The target is a carrier domain-containing protein from Actinomycetes: MSSHDDIKKFAFEALGEMNYDTAGFDGETQLGAAGVDLESLALAELGVRVEERFGIRFSDDELDELATLTIDEFCAAVAGRLAAAATSA

The starting binder is an antibody Fv: VH: QVQLQQSGPRLVRPSQTLSLTCAISGDSISNRFSAWSWIRQSPSRGLEWLGRTLYQSRWVNDYAVSVKSRITVNPDTSRNQFTLQLNSVTPEDTALYYCARSHGFLPAHLYDYWGQGTLVTVSS VL: QSALTQPASVSGSPGQSITISCTGTSSDSAFDDFITWYQQHPDKAPKVLLYYVSSRARGVSSRFSGSKSGNTASLTISGLQAEDQADYHCSSALSSNTFVFGGGTKLTVL

The two are predicted to dock like this:
Amino acid sequence: MSSHDDIKKFAFEALGEMNYDTAGFDGETQLGAAGVDLESLALAELGVRVEERFGIRFSDDELDELATLTIDEFCAAVAGRLAAAATSA
Amino acid sequence: QVQLQQSGPRLVRPSQTLSLTCAISGDSISNRFSAWSWIRQSPSRGLEWLGRTLYQSRWVNDYAVSVKSRITVNPDTSRNQFTLQLNSVTPEDTALYYCARSHGFLPAHLYDYWGQGTLVTVSS
Amino acid sequence: QSALTQPASVSGSPGQSITISCTGTSSDSAFDDFITWYQQHPDKAPKVLLYYVSSRARGVSSRFSGSKSGNTASLTISGLQAEDQADYHCSSALSSNTFVFGGGTKLTVL
């Protein structure tokens, strides 16, 4: 259903809509201070947008862990959560 | 910095139990974002995932079908380690045994840290 | 016999590109997008190269790339170098909680 490219494209679009300059970003760009530099509120907003678009859920402490990820790692986490939700249904 | 240190006997006789230990530093065995696996490697079969243990509100174990009747993987939270117990070994169980961690957010078969390996020979 | 089939060996010369395949022998659900590639030098533990088909692990050169079409995943190494001589393994899920490796491919750099 959702591919790596779909998740990654959505993530870049969301970051752009949240007023981050995505021109220099790629999959190896970190979400935290070494890369995008998402603050807690922005990270929570990205998480909510992804949850709504893909029909998945992250707990609050999982959202805090997302700041440790690169964009590609984040996409893999979303894909993994989506696959787990599909097998539970 | 996560490190996995293996220990255990290198020679086991047929029909006995193979027991190996993997000690963890830099992470907790009960970290709900981590899973702890045993993987072995032999020339005839290549890499073989054997089983894992992980904590998700309770301890969960998953085992490969090929060894499910003979394997146990046990966490030991007090020593921050986990063990492999493989019963009724034969010479076909001769292999290089690794413990490995996978990260709970990432695909479950992405093993980011590995132990040093223990070559176990099963022979009379 | 593994559920994931790799060629036993491949070879190439420095500077060339080579491709290693990993083909599932089961349904698409058993060979999903969670393909991981490992590099293993002699006497060393495997090291992750790619995960989720094409994402590079941290610190892995962009010379390594991955793709998937149908039941076949591919690892491509461009600009082949002597240190690329190693064994390469693919891995995938058999189910939500069980996992498999391919048989491995020995890459020789001539």
């Amino acid at each position: 259903m959702s591919s790596h490219d779909d998740i990654k494209k959505f993530a870049f679009e969301a970051l752009g809509e949240m007023n981050y300059d995505t021109a220099g970003f790629d999959g190896e760009t970190q979400l935290g201070a070494a890369g995008v530099d998402l603050e807690s509120l922005a990270l929570a907003e990205l998480g909510v947008r992804v949850e709504e678009r893909f029909g998945i859920r992250f707990s609050d402490d999982e959202l805090d862990e997302l700041a440790t990820l690169t964009i590609d790692e984040f996409c893999a986490a979303v894909a993994g959560r989506l696959a787990a939700a599909a097998t539970s249904a | 910095q996560v490190q996995l240190q293996q220990s255990g006997p290198r020679l086991v006789r047929p029909s006995q139990t193979l027991s190996l230990t993997c000690a963890i530093s830099g992470d907790s065995i009960s970290n709900r974002f981590s899973a702890w696996s045993w993987i072995r490697q032999s020339p005839s079969r290549g890499l073989e995932w054997l089983g894992r243990t992980l904590y998700q509100s309770r301890w969960v174990n998953d085992y490969a079908v090929s060894v499910k009747s003979r394997i146990t993987v046990n966490p030991d939270t007090s020593r921050n380690q986990f063990t492999l117990q493989l019963n009724s070994v034969t010479p076909e169980d001769t292999a290089l045994y690794y413990c490995a961690r996978s990260h709970g957010f990432l695909p479950a078969h992405l093993y980011d840290y590995w132990g040093q390996g223990t070559l176990v020979t099963v022979s009379s | 016999q593994s559920a994931l089939t790799q060629p036993a060996s491949v070879s190439g010369s420095p500077g060339q590109s080579i491709t290693i395949s990993c083909t599932g022998t089961s349904s698409d659900s058993a060979f999903d997008d969670f393909i991981t590639w490992y590099q293993q030098h002699p006497d060393k533990a495997p090291k992750v190269l790619l995960y989720y088909v094409s994402s590079r692990a941290r610190g892995v050169s962009s010379r390594f790339s991955g793709s998937k079409s149908g039941n076949t995943a591919s690892l491509t190494i461009s600009g082949l170098q002597a240190e690329d001589q190693a064994d390469y393994h693919c891995s995938s899920a058999l189910s939500s909680n069980t996992f498999v490796f391919g048989g491995g491919t020995k890459l020789t750099v001539l």

The site is a mostly helical surface, where acidic residues (D61, E62, E65, D72, E73) lie beside an alanine-rich stretch from A76 to A83. Target residues have no prefix, while H: and L: mark the binder's heavy and light chains, each numbered sequentially. Each candidate makes one or more swaps in the incumbent, the best design so far. Every structure and binding effect described here is computed rather than measured.

## Candidate 1

What does H:R32->K / H:L106->I / L:R58->S do? Predicted affinity is lower, so the start remains the incumbent.

In the start, H:R32 forms a salt bridge with D61 and H:L106 rests on A76. L:R58 pairs with E73, lies against T70 and hydrogen-bonds to the T68 backbone. The candidate has no reliable pose, but serine lacks arginine's charge and reach, a plausible cost that cannot be separated from the two conservative swaps.

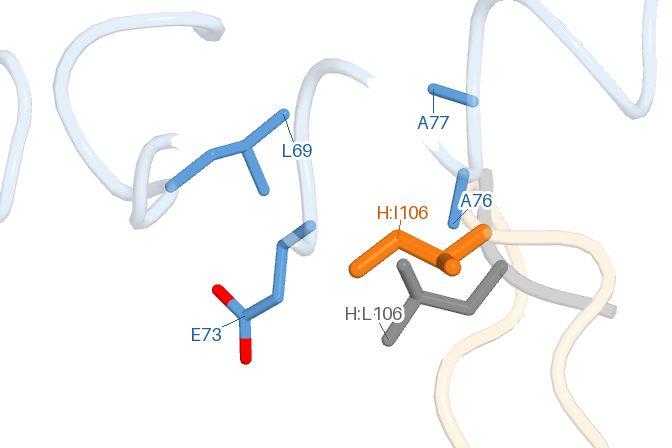
H:L106->I is shown near E73, A76 and A77, with the old side chain gray, the new one orange and target residues blue. Only one of the repeated predictions is pictured each time, with dashes for its possible hydrogen bonds; a bond that most other predictions lack is treated as absent in the text.

## Candidate 2

How does H:L106->Y / L:Y51->A fare? It is predicted to bind worse and is set aside.

Both original residues touch A76, and the framework residue L:Y51 also lies against E73 and hydrogen-bonds to its backbone. The new contacts are uncertain. Alanine cannot supply that side-chain bond, and tyrosine may crowd the leucine's place, so either could be responsible.

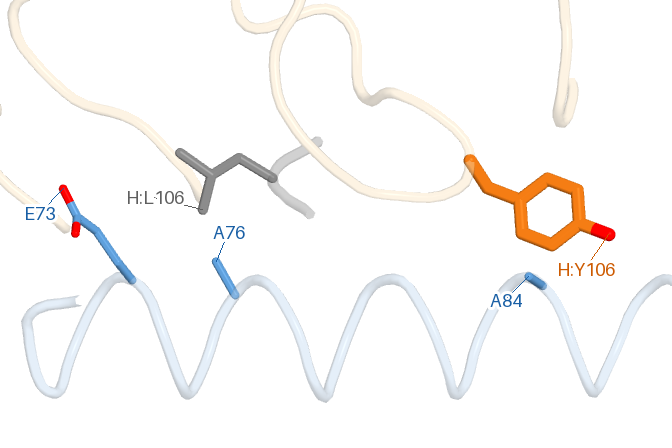
H:L106->Y is overlaid on the incumbent's pose, with E73, A76 and A84.

## Candidate 3

What follows from H:R32->T / L:R58->S? The pair is predicted to diminish binding, and the start stays.

These arginines form salt bridges with D61 and E73, which short, neutral side chains cannot replace. No dependable pose emerges, but giving up positive charge against an acidic surface is a reasonable explanation. L:R58->S has now appeared twice, though never alone.

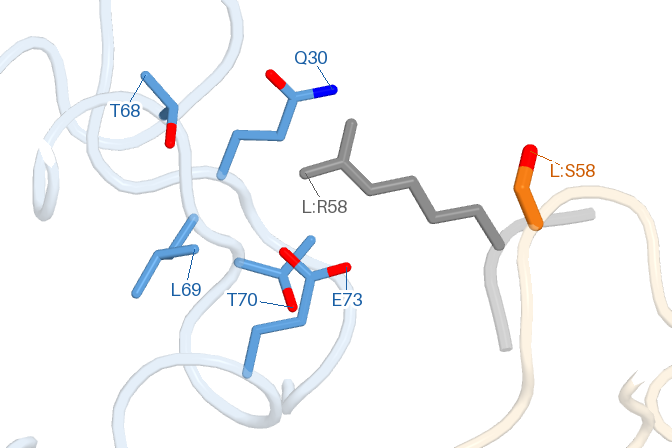
L:R58->S is placed on the incumbent's pose beside T68, T70 and E73.

## Candidate 4

Does L:Y52->L / L:S55->R help or hurt? It is predicted to be severely damaging and is dropped.

In CDR-L2, L:Y52 covers H4, A76 and A79 and hydrogen-bonds to the backbone of the target's H4, while L:S55 sits against D72. Arginine near an aspartate looks attractive, but it may be too large here, and leucine has no hydroxyl to offer. With the complex unresolved, both remain guesses.

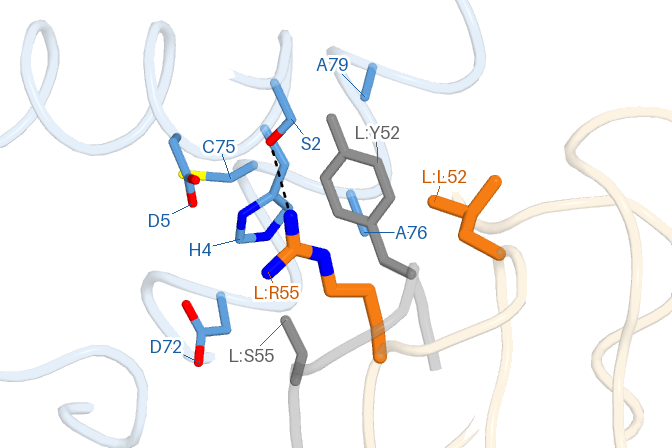
L:Y52->L / L:S55->R appears with the target's H4, D72, A76 and A79.

## Candidate 5

Where does H:F105->Y / L:Y51->N / L:Y52->F lead? The candidate is predicted to bind more weakly, leaving the incumbent unchanged.

H:F105, in CDR-H3, nestles among F58, E62, L66 and A77. The swaps add a hydroxyl to that largely nonpolar setting and replace both tyrosines that bond to the target's backbone. Any of this might matter, and the modelled placement is too uncertain to say which.

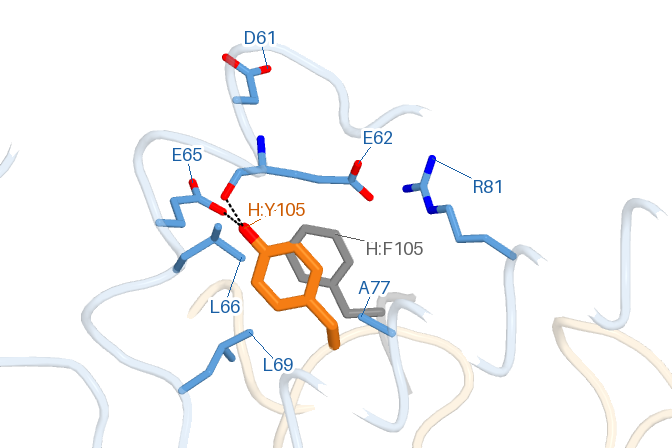
H:F105->Y is drawn among E62, E65, L66 and A77.

## Candidate 6

What about L:F31->Y / L:Y52->H? Predicted affinity is far higher, and this becomes the incumbent.

L:F31, in CDR-L1, has no lasting contact with the target, whereas tyrosine lies against A83 and T87 and hydrogen-bonds to T87. Histidine at L:52 gives up A79 but still touches A76 and the target's H4, with a hydrogen bond to the latter. The added hydroxyl plausibly anchors CDR-L1, although this comparison cannot divide the credit.

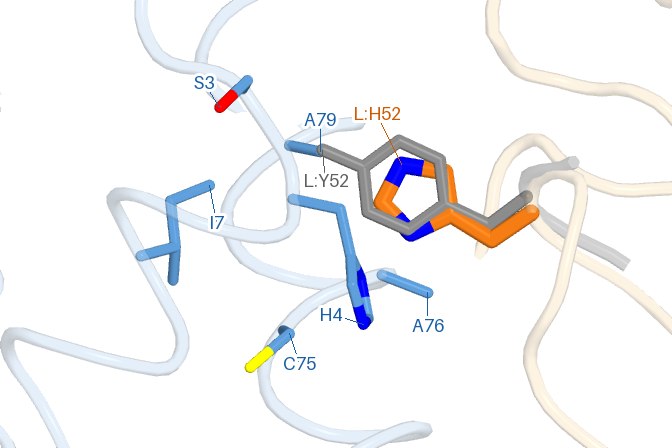
L:Y52->H is shown with the target's H4, A76 and A79.

## Candidate 7

What happens with L:Y51->E alone? It is predicted to bind far worse, so tyrosine stays.

The incumbent's ring spans D72, E73 and A76 and bonds to the E73 backbone. The candidate cannot be placed with confidence. Glutamate probably both forfeits the ring's packing and brings a negative charge up to two acidic residues.

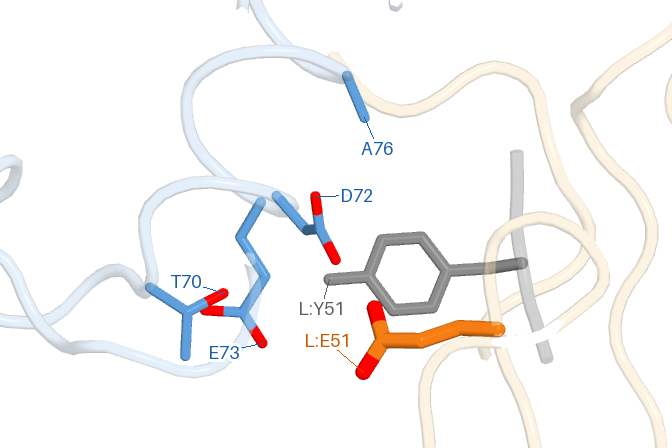
L:Y51->E appears beside D72, E73 and A76.

## Candidate 8

How does L:Y51->N / L:R58->L compare? Predicted affinity is much lower, and neither swap is kept.

Both original residues hold E73, the tyrosine through a backbone hydrogen bond and the arginine through a salt bridge. Asparagine is much shorter than tyrosine and leucine is uncharged, so both holds may fail together, though there is no trustworthy pose to confirm it.

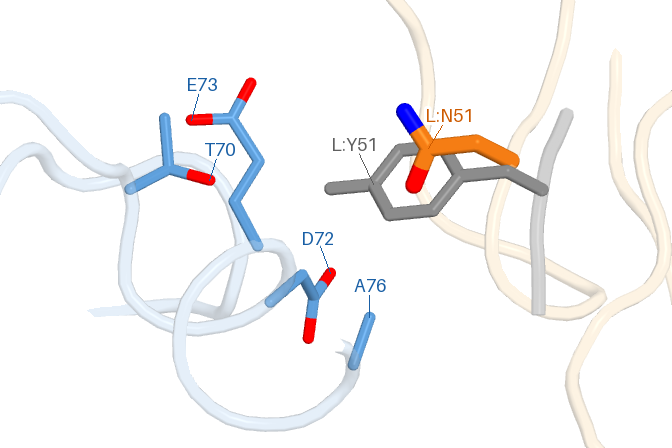
L:Y51->N is superimposed on the incumbent's pose near D72, E73 and A76.

## Candidate 9

What is the effect of H:R32->S / L:S55->Y? The pair is predicted to be damaging, and the incumbent stands.

H:R32 has salt bridges with both D61 and E62 in the incumbent, while serine makes no stable contact. Tyrosine at L:55 keeps D72, reaches the target's H4 and hydrogen-bonds to D5, and H:F105 picks up R81. The lost charge pairing seems to outweigh these additions, a reminder that new contacts need not mean a better design.

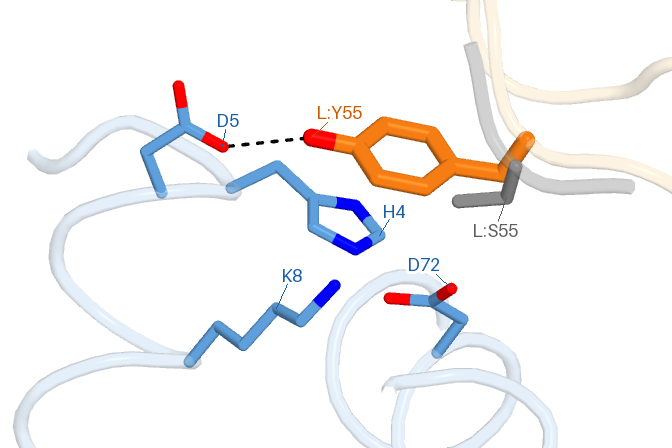
L:S55->Y is drawn with the target's H4, D5, K8 and D72.

## Candidate 10

Which way does H:H103->I move the design? It is predicted to diminish binding sharply, so histidine remains.

This CDR-H3 histidine hydrogen-bonds to E65. Isoleucine's side chain cannot do so, and the candidate settles into no clear pose. The likely lesson is that this carboxylate needs a polar partner.

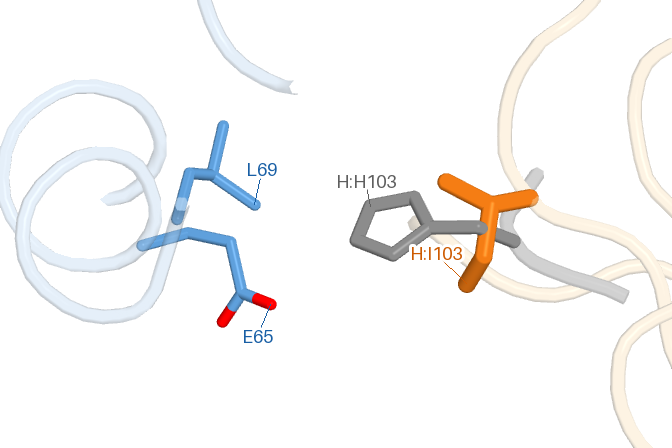
H:H103->I is laid over the incumbent's pose, with E65 and L69.

## Candidate 11

What does the reversal L:Y31->F do? The candidate is predicted to bind more weakly, and tyrosine is retained.

Phenylalanine still touches A83 but loses both the packing and the hydrogen bond with T87. Since only a hydroxyl differs, this isolates its value and suggests that L:Y31 supplies at least part of candidate 6's gain.

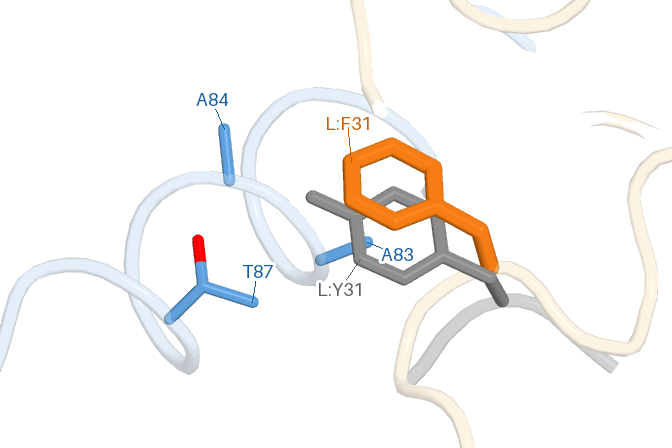
L:Y31->F is shown against A83, A84 and T87.

## Candidate 12

How does the interface take L:A30->I? Predicted affinity is far lower, so alanine stays.

L:A30 meets A83, one small side chain against another. Isoleucine is also nonpolar, but its branched bulk may prevent such a close approach or distort CDR-L1. That is an inference, since its own contacts cannot be established.

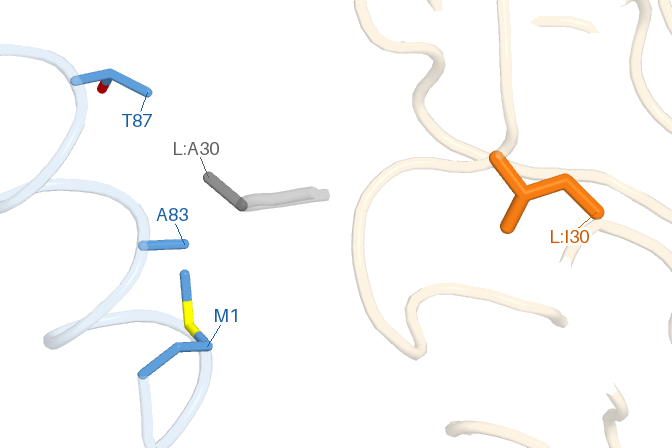
L:A30->I is set onto the incumbent's pose near M1, A83 and T87.

## Candidate 13

What comes of H:F105->I / L:Y51->R? It is predicted to bind much worse and is discarded.

Two rings go at once, one from among F58, E62, L66 and A77, the other from D72, E73 and A76. Arginine would seem to suit the acidic pair, but charge may be no substitute for tyrosine's shape. Without a reliable pose or either swap tested alone, the blame stays unassigned.

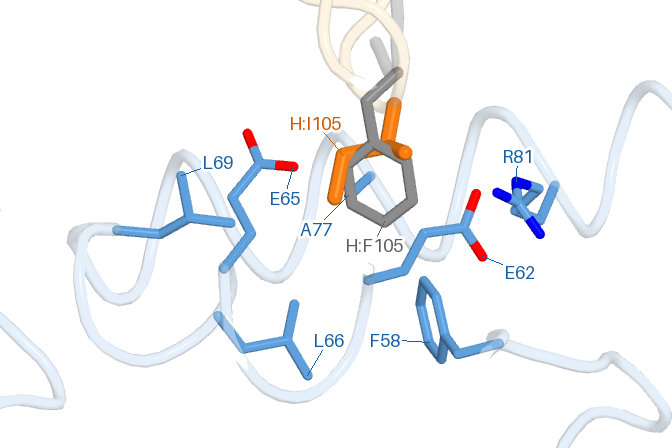
H:F105->I appears among F58, E62, L66 and A77.

## Candidate 14

And H:L106->R / L:Y51->D? This pair is predicted to be highly damaging, and the incumbent holds.

H:L106 now rests on A77, whose methyl group offers a charge no partner. Aspartate at L:51 would put an acid where tyrosine meets D72 and E73, echoing candidate 7. Both mismatches are plausible, though the new geometry is undetermined.

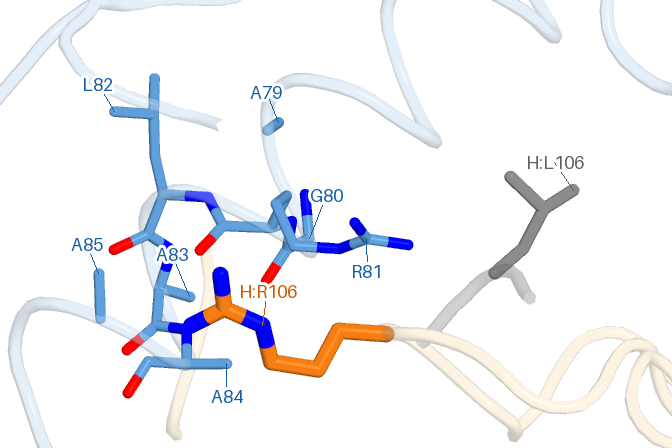
H:L106->R is overlaid on the incumbent's pose, with G80, R81, A83 and A84.

## Candidate 15

How does H:F33->N / H:L106->F / L:S29->G turn out? Predicted affinity is lower, and none of the swaps carries forward.

H:F33 lies across D61, E62 and E65, whereas asparagine offers only a hydrogen bond to E65, and neighbouring H:R32 loses its bridge to E62. Phenylalanine at H:106 touches E73 and A76 instead of A77. L:29 has no steady contact in either form. Losing the broad ring at H:33 may be the cost, but it is not isolated.

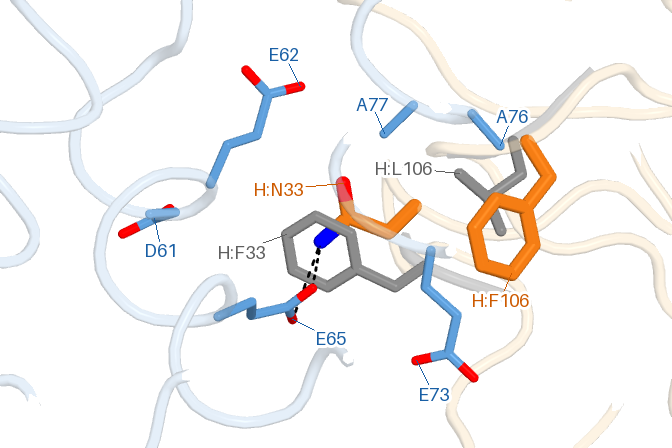
H:L106->F / H:F33->N is drawn with D61, E62, E65, E73, A76 and A77.

## Candidate 16

What does H:F105->L bring? It is predicted to boost binding and gives a new incumbent.

Leucine keeps E62 and L66, leaves F58 and A77, and adds E65. Elsewhere, H:P107 meets A76 and L:S55 gains a hydrogen bond to the target's H4 as L:H52 loses its own. H:R32 gives up its packing on D61 and its bridge to E62. A smaller nonpolar side chain may let the whole interface settle better, though this mixed exchange does not clearly explain the gain.

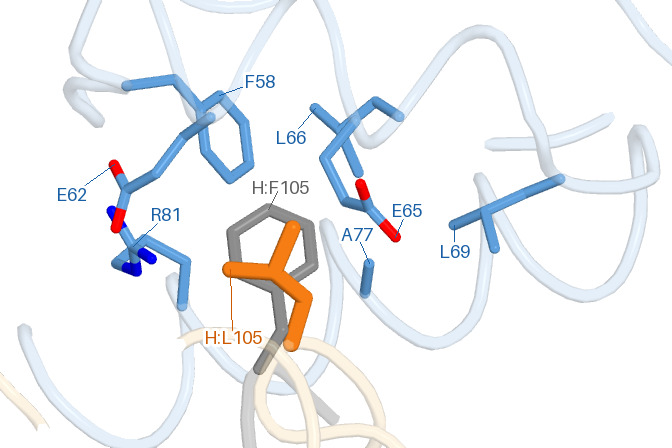
H:F105->L is shown among F58, E62, E65, L66 and A77.

## Candidate 17

Where does L:H52->I / L:S55->N / L:S96->E land? The candidate is predicted to bind more tightly, and all three swaps join the incumbent.

Isoleucine touches the target's H4 and A76 as histidine does, and asparagine preserves serine's bond to H4 and contact with D72. L:E96, in CDR-L3, just grazes A84, where serine has no steady contact. L:Y31 loses its bond to T87 and L:Y51 its packing against E73. The contacts offer no clear reason for the improvement, though a snugger fit in CDR-L2 is possible.

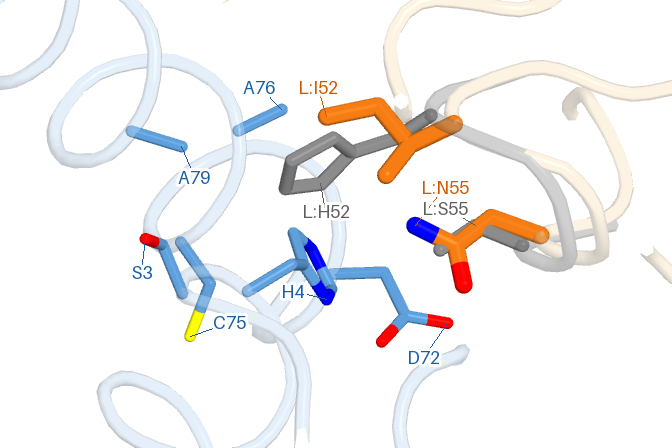
L:H52->I / L:S55->N appears with the target's H4, D72 and A76.

## Candidate 18

What results from H:L105->N / L:Y31->M / L:E96->Y? It is predicted to bind far more weakly and is not adopted.

Asparagine puts a polar amide where leucine meets E62, E65 and L66. Methionine replaces a tyrosine that covers A83 and T87 and now bonds to the A84 backbone, while L:96 gains bulk where it only brushes A84. No convincing pose is available to distinguish these effects.

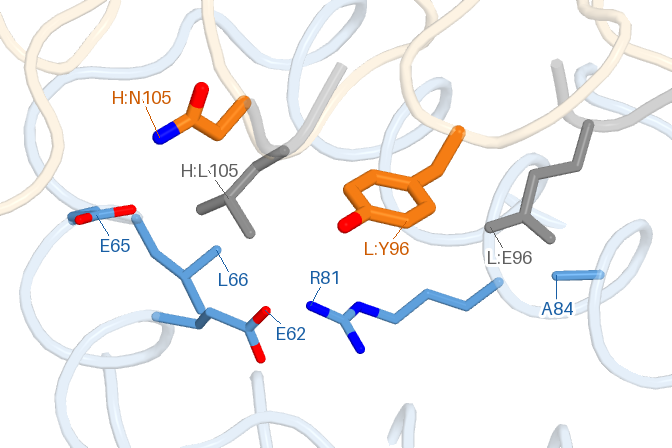
H:L105->N / L:E96->Y is drawn with E62, E65, L66, R81 and A84.

## What the target favors

The best design is candidate 17: VH: QVQLQQSGPRLVRPSQTLSLTCAISGDSISNRFSAWSWIRQSPSRGLEWLGRTLYQSRWVNDYAVSVKSRITVNPDTSRNQFTLQLNSVTPEDTALYYCARSHGLLPAHLYDYWGQGTLVTVSS VL: QSALTQPASVSGSPGQSITISCTGTSSDSAYDDFITWYQQHPDKAPKVLLYIVSNRARGVSSRFSGSKSGNTASLTISGLQAEDQADYHCSSALSENTFVFGGGTKLTVL

It carries H:F105->L / L:F31->Y / L:Y52->I / L:S55->N / L:S96->E, has a confidently modelled interface, and is predicted to bind far better than the start.

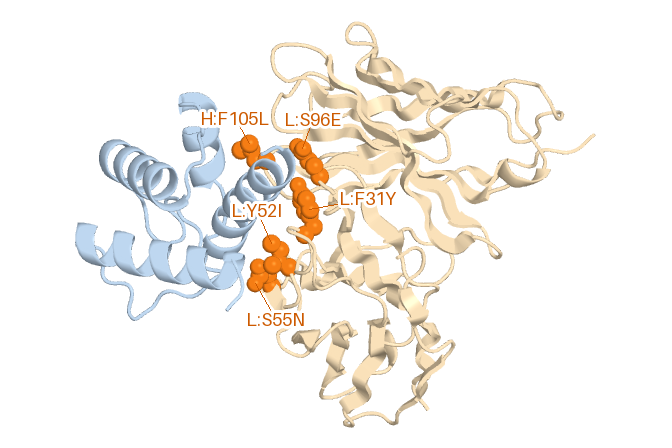
The final complex shows the target in pale blue and the binder in pale orange, with side chains that differ from the start as orange spheres.

Against the acidic residues, the predictions favor keeping arginines at H:32, L:56 and L:58, paired with D61, E28 and E73, and a ring at H:33. That evidence comes from combined swaps, and L:56 is never varied. Single swaps give firmer support to histidine at H:103, bonded to E65, and tyrosine at L:51, bonded to the E73 backbone.

On the nonpolar patches, they favor fit over bulk: leucine rather than phenylalanine at H:105, alanine at L:30, and beside it a tyrosine at L:31 that both packs and hydrogen-bonds. H:L106, H:P107 and L:F34 cover more of the alanine-rich stretch. Near the target's H4, nonpolar L:I52 and polar L:N55 are favored as part of a set with L:E96.

The predictions argue against an acid at L:51, a bulky branched residue at L:30, a nonpolar replacement at H:103, and trading salt-bridging arginines for neutral side chains.